# A nanobody against a DUF6894 family protein

How can a binder cover a hydrophobic patch that is ringed with charges of both signs? This site, on a DUF6894 family protein from Acetobacteraceae, places phenylalanine, valine and isoleucine side chains among acidic and basic ones on helices, strands and loops. All structures and binding effects described here are computed, and none is measured.

Target: MPRFFFDIDDGETQSTDEEGTELLDGEAASREATSVLPEIARNRRLGGNRRDLTCDVRNGGGQVIFTTSLSQVGRWLKQPLQEVS

Starting nanobody: QVQLVETGGGLVQTGGSLRLSCKASGRTDDIFAMGWFRQAPGKERDFVAKIRWASGRTTYADSVKGRFTISRDNASNMVYLLMNNLKPEDTAVYYCAAHVSFTFLSTSEKAVDYWGQGTQVTVSS

Co-folded model of the target and the binder:
């Protein structure tokens, strides 16, 4: 099976995939990239009230063939209450 | 910061079954995936199976598909490997593995962030 490489950027850290993953084809690789971003978002707190995650899929020739992103934006509509002891 | 402890290895006859368990402790909130590798004497450490922690999606090496089943219990931080229809070529030290970095899609041993100490599985003819 062909090998694909998943480079991930969470706005603070950029990870370059040097090992790669064997998958059926580029369509399978695109689905894999799309599925992984919510899993990363679940476990990561990004700076401020915004999360911007990007995954680029590279083929064996080093070409980026697919990119996907996930953005989460939160904001306060009222200031949080001051902590009371 | 993640510690992994395997249990369940042993001696079993060809065609038999074993269930390996791995308990994760420490900073387990960071885990993206857990899985199993194995190493026979004189051989490289080979991928066996992996489960993605959030989704439960599994990946298996071709040599074990249909015979081995990986599962997890998120509440107890446990991962299990049920090994059925064991063959002599399954004889190896089995290592629990954890991924806490973005490399958790990879099946390469180089992508593993934490290892257990290993448990011996011996399959006799």
């Amino acid at each position: 099976m062909p090998r694909f490489f998943f480079d991930i950027d969470d706005g603070e850290t950029q990870s370059t995939d040097e090992e790669g993953t064997e998958l059926l084809d580029g369509e399978a690789a695109s689905r894999e990239a799309t599925s992984v971003l919510p899993e990363i978002a679940r476990n990561r707190r990004l700076g401020g009230n915004r999360r911007d995650l990007t995954c680029d899929v590279r083929n064996g020739g080093g070409q980026v063939i697919f990119t996907t992103s996930l953005s989460q934006v939160g904001r306060w509509l009222k200031q949080p209450l001051q902590e009371v002891s | 910061q993640v510690q992994l402890v395997e249990t369940g290895g042993g001696l079993v006859q060809t065609g038999g079954s074993l269930r390996l368990s791995c308990k994760a402790s420490g900073r387990t909130d960071d885990i993206f995936a857990m899985g199993w590798f194995r190493q026979a004497p004189g051989k490289e450490r080979d991928f066996v199976a992996k489960i993605r922690w959030a989704s439960g999606r599994t990946t298996y090496a071709d040599s074990v598909k249909g015979r081995f089943t990986i599962s997890r219990d998120n509440a107890s931080n446990m991962v299990y490997l049920l090994m059925n229809n064991l063959k002599p070529e399954d004889t190896a030290v089995y290592y629990c593995a954890a991924h806490v970095s973005f490399t958790f899609l990879s099946t390469s041993e180089k992508a593993v962030d934490y290892w257990g100490q290993g448990t011996q599985v011996t399959v006799s003819s």

Numbering is sequential along each chain, without an antibody scheme. Substitutions are always in the binder, and each candidate is made from and compared with the running best, initially the starting nanobody.

## The helix face and neighboring strand

Q: Binder Arg52 in CDR2 forms salt bridges with target Glu32 and Glu39 and hydrogen-bonds to Ser35. In CDR3, Ser101 has no steady partner and Ser108 hydrogen-bonds to target Glu19. Should R52V/S101I/S108T bind better or worse?

A: Much worse, by prediction. No reliable bound structure emerges. Removing a positive charge from between the glutamates is a plausible cause, though the other substitutions may contribute.

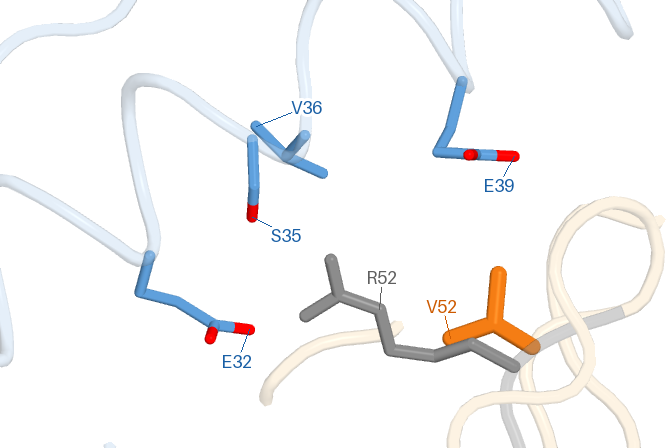
R52V beside target Glu32, Ser35, Val36 and Glu39, with the old side chain gray, the new one orange and target residues blue. Here and below, any dashes link polar atoms that lie close in one sampled model; the text counts only contacts that most of the models share.

Q: Binder Ala54 in CDR2 rests on target Glu39, and Phe102 in CDR3 lies against target Ile8, Asp10, Ser15 and Ile40. Does A54E/F102Y leave binding intact?

A: Yes, and predicted binding improves, making this the running best. Glu54 adds a salt bridge to target Arg42, while Tyr102 keeps the ring's packing and hydrogen-bonds to target Asp10. Each supplies a partner for a nearby charge, so either or both may help.

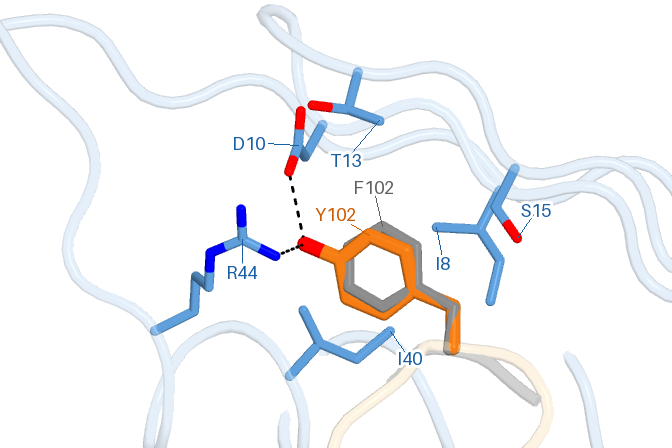
F102Y among target Ile8, Asp10, Ser15, Ile40 and Arg44.

Q: Binder Phe32 in CDR1 contacts target Ile40 and Asn43, and Thr103 in CDR3 only grazes target Ser15. What does F32L/T103H do to the interaction?

A: It tightens the modelled interaction, and both substitutions carry forward. Leu32 keeps those contacts and reaches target Arg44, which binder Asp30 now also engages. His103 hydrogen-bonds to target Ser15. A better fit near Arg44 and the longer polar reach of histidine are both plausible reasons.

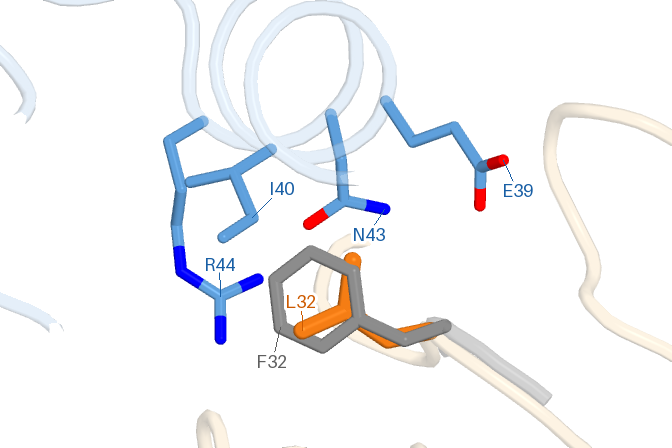
F32L with target Glu39, Ile40, Asn43 and Arg44.

## CDR3 from the Arg44 loop to the Glu19 loop

Q: In CDR3, Val100 hydrogen-bonds through its backbone to target Arg44, and Ser106 brushes target Glu19, Gly20 and Thr21. Does V100I/S106H make a better binder?

A: No, a worse one is predicted. Ile100 keeps the backbone bond, and His106 hydrogen-bonds to target Asp17 and touches Glu19. However, binder Glu54 loses its contact with target Asn43, and Asp30 its packing on Arg44. The added bulk may shift the binder.

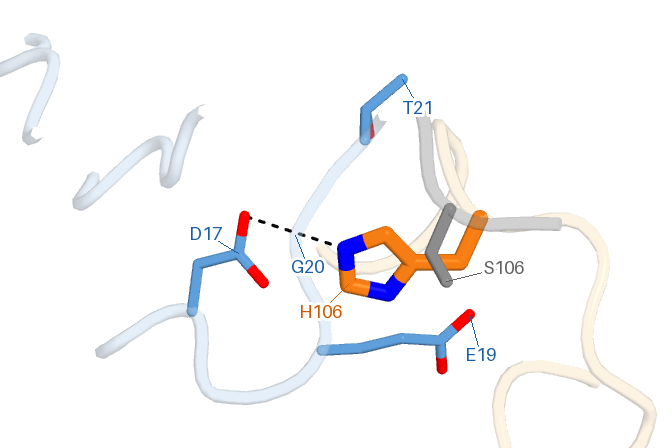
S106H near target Asp17, Glu19, Gly20 and Thr21.

Q: Binder Arg57 in CDR2 pairs with target Glu32 and Ser35, while Leu105 in CDR3 sits against target Phe6, Glu32 and Val36. Does R57Y/L105I tend to improve or spoil binding?

A: It seems to do neither in the prediction, and the running best stays. Tyr57 finds no steady partner, and Ile105 keeps target Phe6 and Glu32 but loses Val36. Arg57 may be dispensable, or new packing by binder Tyr102 and His103 may offset its loss.

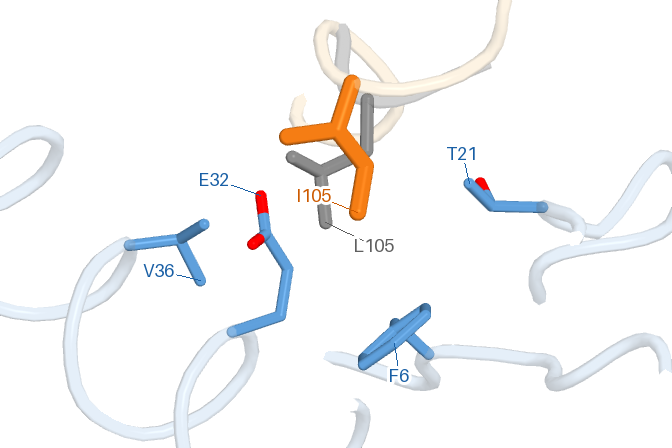
L105I with target Phe6, Thr21, Glu32 and Val36.

## The polar rim

Q: Binder Asp30 in CDR1 forms a salt bridge with target Arg44, while Tyr102 and His103 hydrogen-bond to target Asp10 and Ser15, respectively. Should D30Y/Y102F/H103S bind better or worse?

A: Far worse; predicted binding drops sharply. Tyr30 makes only a backbone bond to target Asn43, Phe102 packs without bonding to Asp10, and Ser103 has no steady contact. The combined loss of polar links probably explains the drop.

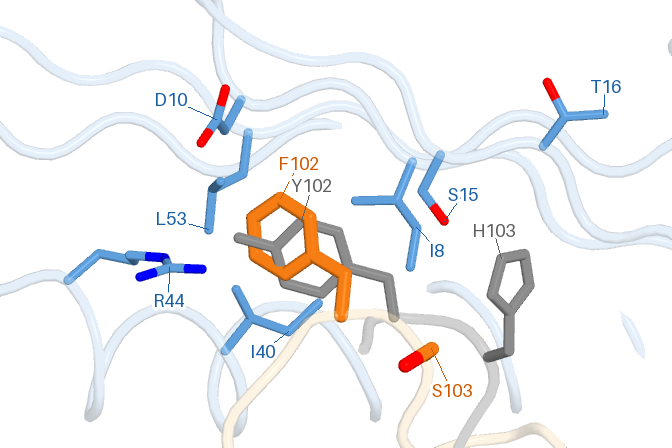
Y102F/H103S with target Ile8, Asp10, Ser15, Thr16, Ile40 and Arg44.

Q: Binder Asp29 in CDR1 makes a backbone bond to target Asn43, while Ser55 in CDR2 and Ser108 hydrogen-bond to target Glu39 and Glu19, respectively. Does D29Q/S55R/S108T leave binding intact?

A: No, it severely impairs predicted binding. Thr108 keeps its bond, but Gln29 hardly reaches target Asn43, and Arg55 lies on Ser35 and Glu39 without a salt bridge. Binder Asp30 also loses its bridge to target Arg44. Arginine may be too long to replace serine here.

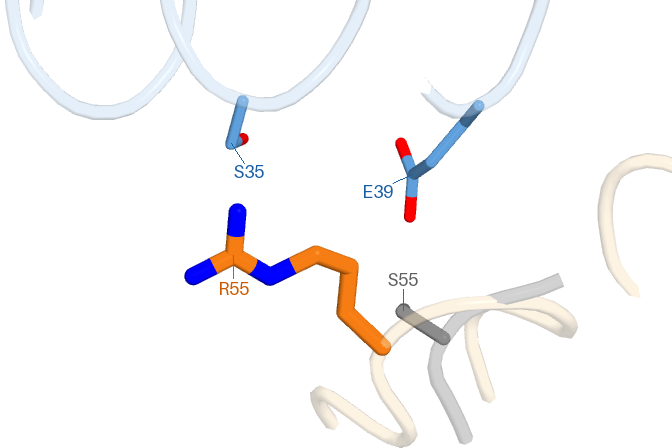
S55R beside target Ser35 and Glu39.

Q: Binder Arg52 bridges target Glu32 and Glu39, and His103 bonds to target Ser15. What does R52L/H103S do to the interaction?

A: It loosens the modelled interaction. Leu52 merely touches target Glu39, and Ser103 is unpartnered. The CDR2 backbone gains hydrogen bonds to Glu39, but these apparently cannot replace the lost charge pairing and histidine bond.

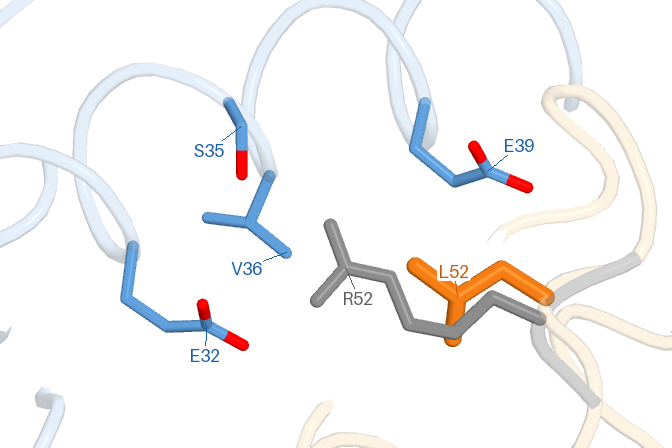
R52L with target Glu32, Ser35, Val36 and Glu39.

Q: Binder Glu54 pairs with target Arg42 and hydrogen-bonds to Asn43, and Ser108 bonds to target Glu19. Does E54L/S108R make a better binder?

A: No, the prediction is a much worse one. Leu54 touches target Glu39 and Arg42 but cannot form polar bonds with its side chain. Arg108 rests on target Glu19 with no salt bridge. Both positions trade specific bonds for simple contact, which likely suits this rim poorly.

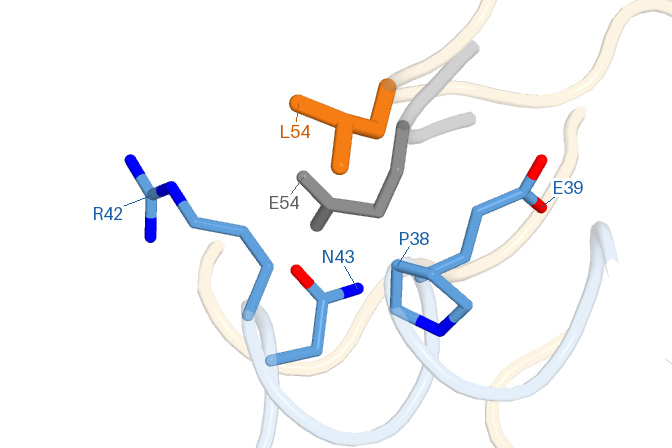
E54L near target Pro38, Glu39, Arg42 and Asn43.

Q: In CDR1, Asp29 and Ile31 make backbone bonds to target Asn43, while Ser108 in CDR3 bonds to target Glu19. Does D29N/I31M/S108I tend to improve or spoil binding?

A: It tends to spoil predicted binding. The backbone bonds survive, but Ile108 has no hydroxyl to offer target Glu19. Binder Lys110 also leaves Glu19, and Asp30 loses its bridge to target Arg44. Any of these losses could contribute.

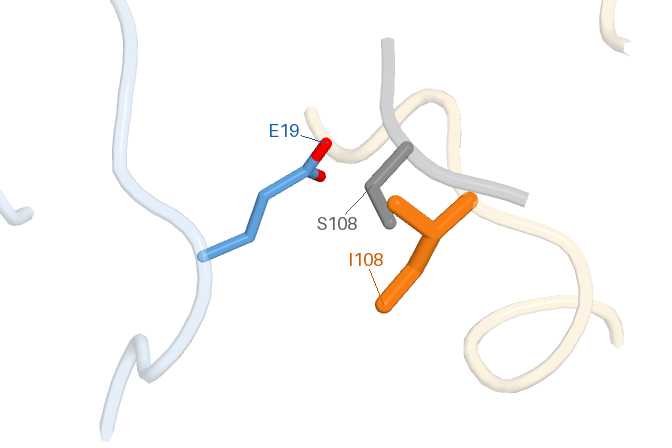
S108I beside target Glu19.

## Around the aromatic residues of CDR3

Q: Binder Glu54 pairs with target Arg42, and Tyr102 bonds to target Asp10. Should E54R/Y102F bind better or worse?

A: Much worse, according to the prediction. Arg54 puts a positive charge beside target Arg42, Phe102 cannot bond to Asp10, and binder Asp30 disengages from target Arg44. Repulsion probably compounds the missing hydroxyl.

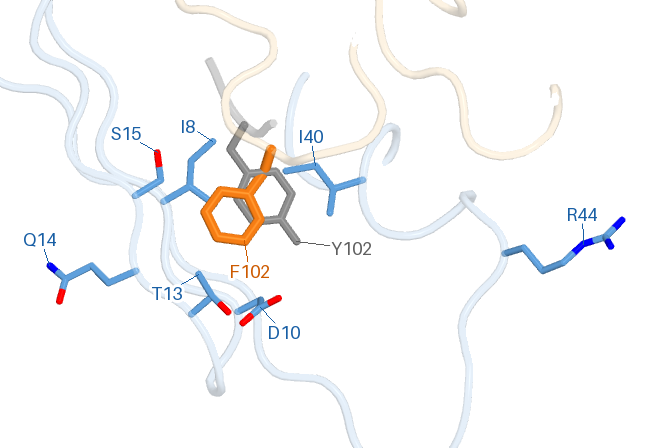
Y102F among target Ile8, Asp10, Thr13, Ser15, Ile40 and Arg44.

Q: Binder Glu54 pairs with target Arg42, Tyr102 spans target Ile8, Asp10, Ser15 and Ile40, and Leu105 covers target Phe6, Glu32 and Val36. Does E54Y/Y102N/L105R leave binding intact?

A: No, it impairs modelled binding. Arg105 gains salt bridges to target Asp17 and Glu32, and Asn102 still bonds to Asp10. Yet Asn102 packs only against Ile8, Tyr54 lacks the Arg42 bridge, and binder Asp30 leaves target Arg44. These losses apparently outweigh the gains.

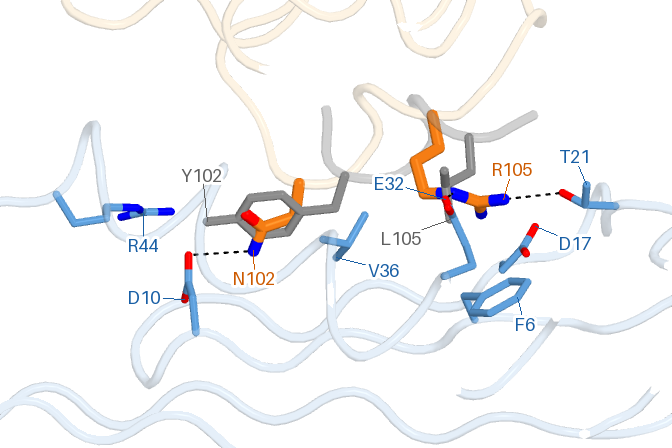
Y102N/L105R with target Phe6, Asp10, Asp17, Thr21, Glu32 and Val36.

Q: Binder Tyr102 fits between target Ile8, Asp10, Ser15 and Ile40, and Ser106 skims target Glu19, Gly20 and Thr21. What does Y102W/S106K do to the interaction?

A: It greatly loosens the predicted interaction, leaving no dependable model of the complex. Either larger side chain might be hard to accommodate, but there are no contacts to check this against.

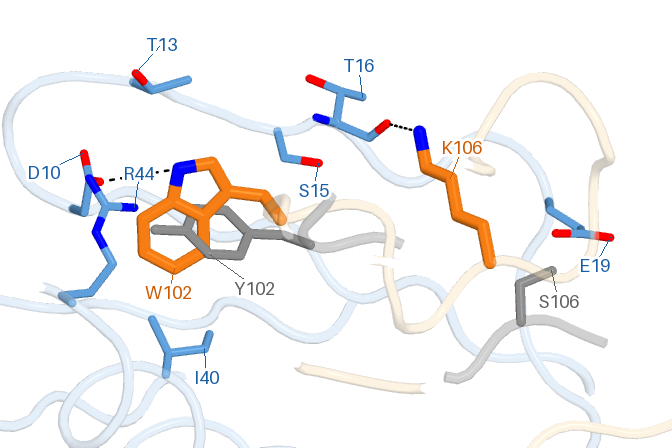
Y102W/S106K near target Asp10, Ser15, Glu19, Ile40 and Arg44.

Q: Binder Tyr102 covers target Ile8 and Ile40 while bonding to Asp10, and Phe104 in CDR3 covers target Val36 and Ile40. Does Y102N/F104R make a better binder?

A: No, a far worse one is expected, and its placement on the target is uncertain. Replacing both rings with polar groups probably leaves the hydrophobic patch without a suitable partner.

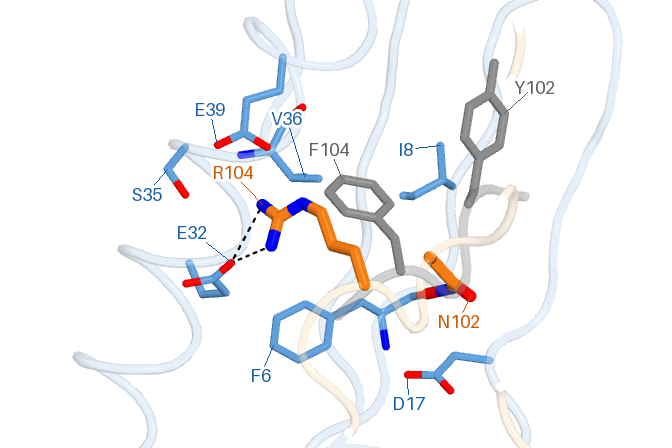
Y102N/F104R with target Phe6, Ile8, Asp17, Glu32, Val36 and Glu39.

Q: The backbone of binder Val100 bonds to target Arg44, and Tyr102 bonds to target Asp10. Does V100Q/Y102F tend to improve or spoil binding?

A: It spoils predicted binding badly. Gln100 retains the backbone bond and Phe102 still packs, but the Asp10 bond disappears, as does binder Glu54's bond to target Asn43. Each return to Phe102 so far has fared much worse, which suggests the hydroxyl matters, although none isolates it.

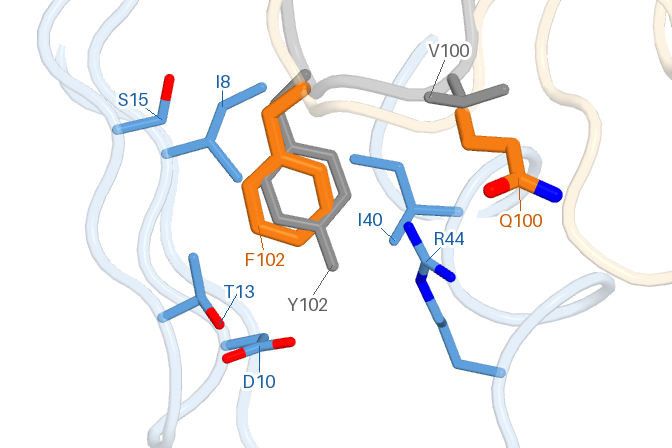
V100Q/Y102F with target Ile8, Asp10, Thr13, Ser15, Ile40 and Arg44.

## The flanks of the hydrophobic patch

Q: In CDR3, Val100 makes its backbone bond to target Arg44, Ser106 lightly touches target Glu19, Gly20 and Thr21, and Thr107 has no steady partner. Should V100N/S106T/T107N bind better or worse?

A: Better; predicted binding improves, and this becomes the running best. Asn100 keeps the backbone bond and Asn107 stays unpartnered. Thr106 packs against target Glu19, hydrogen-bonds to the Gly20 backbone and bonds through its own backbone to Thr21. Its small, branched side chain may settle the loop, though the credit cannot be divided among the substitutions.

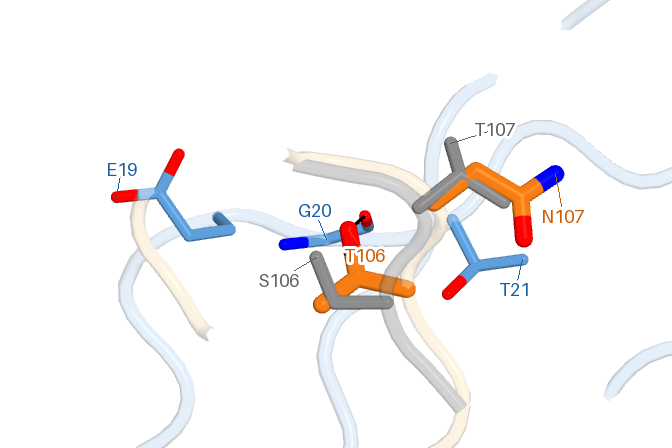
S106T/T107N beside target Glu19, Gly20 and Thr21.

Q: Binder Leu32 contacts target Ile40 and Asn43, Arg52 bridges target Glu32 and Glu39, and Ser55 bonds to Glu39. Does L32F/R52L/S55G leave binding intact?

A: No, predicted binding suffers greatly, and no trustworthy bound structure results. Stripping target Glu39 of its side-chain partners is a likely cause, though the restored Phe32 may also count.

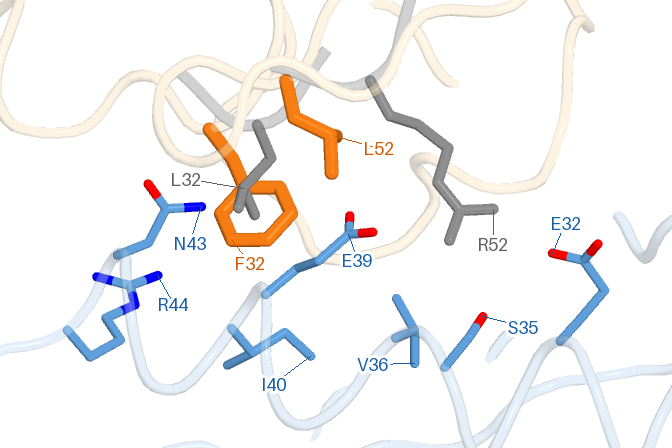
L32F/R52L with target Glu32, Ser35, Val36, Glu39, Ile40, Asn43 and Arg44.

## What this target wants

The overall best carries F32L/A54E/V100N/F102Y/T103H/S106T/T107N. It is predicted to bind far better than the starting nanobody, with a confidently modelled interface.

Final nanobody: QVQLVETGGGLVQTGGSLRLSCKASGRTDDILAMGWFRQAPGKERDFVAKIRWESGRTTYADSVKGRFTISRDNASNMVYLLMNNLKPEDTAVYYCAAHNSYHFLTNSEKAVDYWGQGTQVTVSS

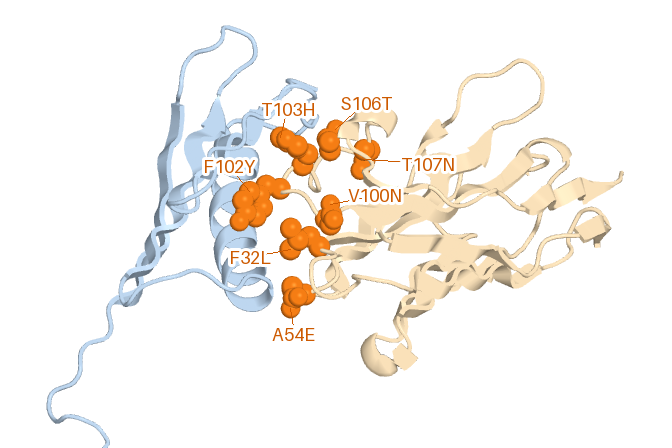
The final complex, with the target pale blue, the binder pale orange and side chains that differ from the start as orange spheres.

The predictions favor a hydrophobic center, with binder Tyr102, Phe104 and Leu105 covering target Ile8, Ile40, Val36 and Phe6, and Leu32 alongside. Tyrosine appears to suit position 102 because it both packs and bonds to target Asp10.

Around that center, they favor matched charges: binder Arg52 facing target Glu32 and Glu39, Glu54 facing Arg42, and Asp30 facing Arg44. Hydrogen bonds complete the rim, from binder His103 to target Ser15, Ser55 to Glu39, Thr106 to Gly20 and Thr21, and Ser108 to Glu19. Binder positions 31 and 100 bond through their backbones, and Arg57 appears more replaceable.

The predictions disfavor hydrophobic residues at binder position 52, a positive charge at 54, replacing Tyr102 or Phe104, and bulky side chains at 55, 106 or 108. Because every candidate combines substitutions, these preferences remain inferences.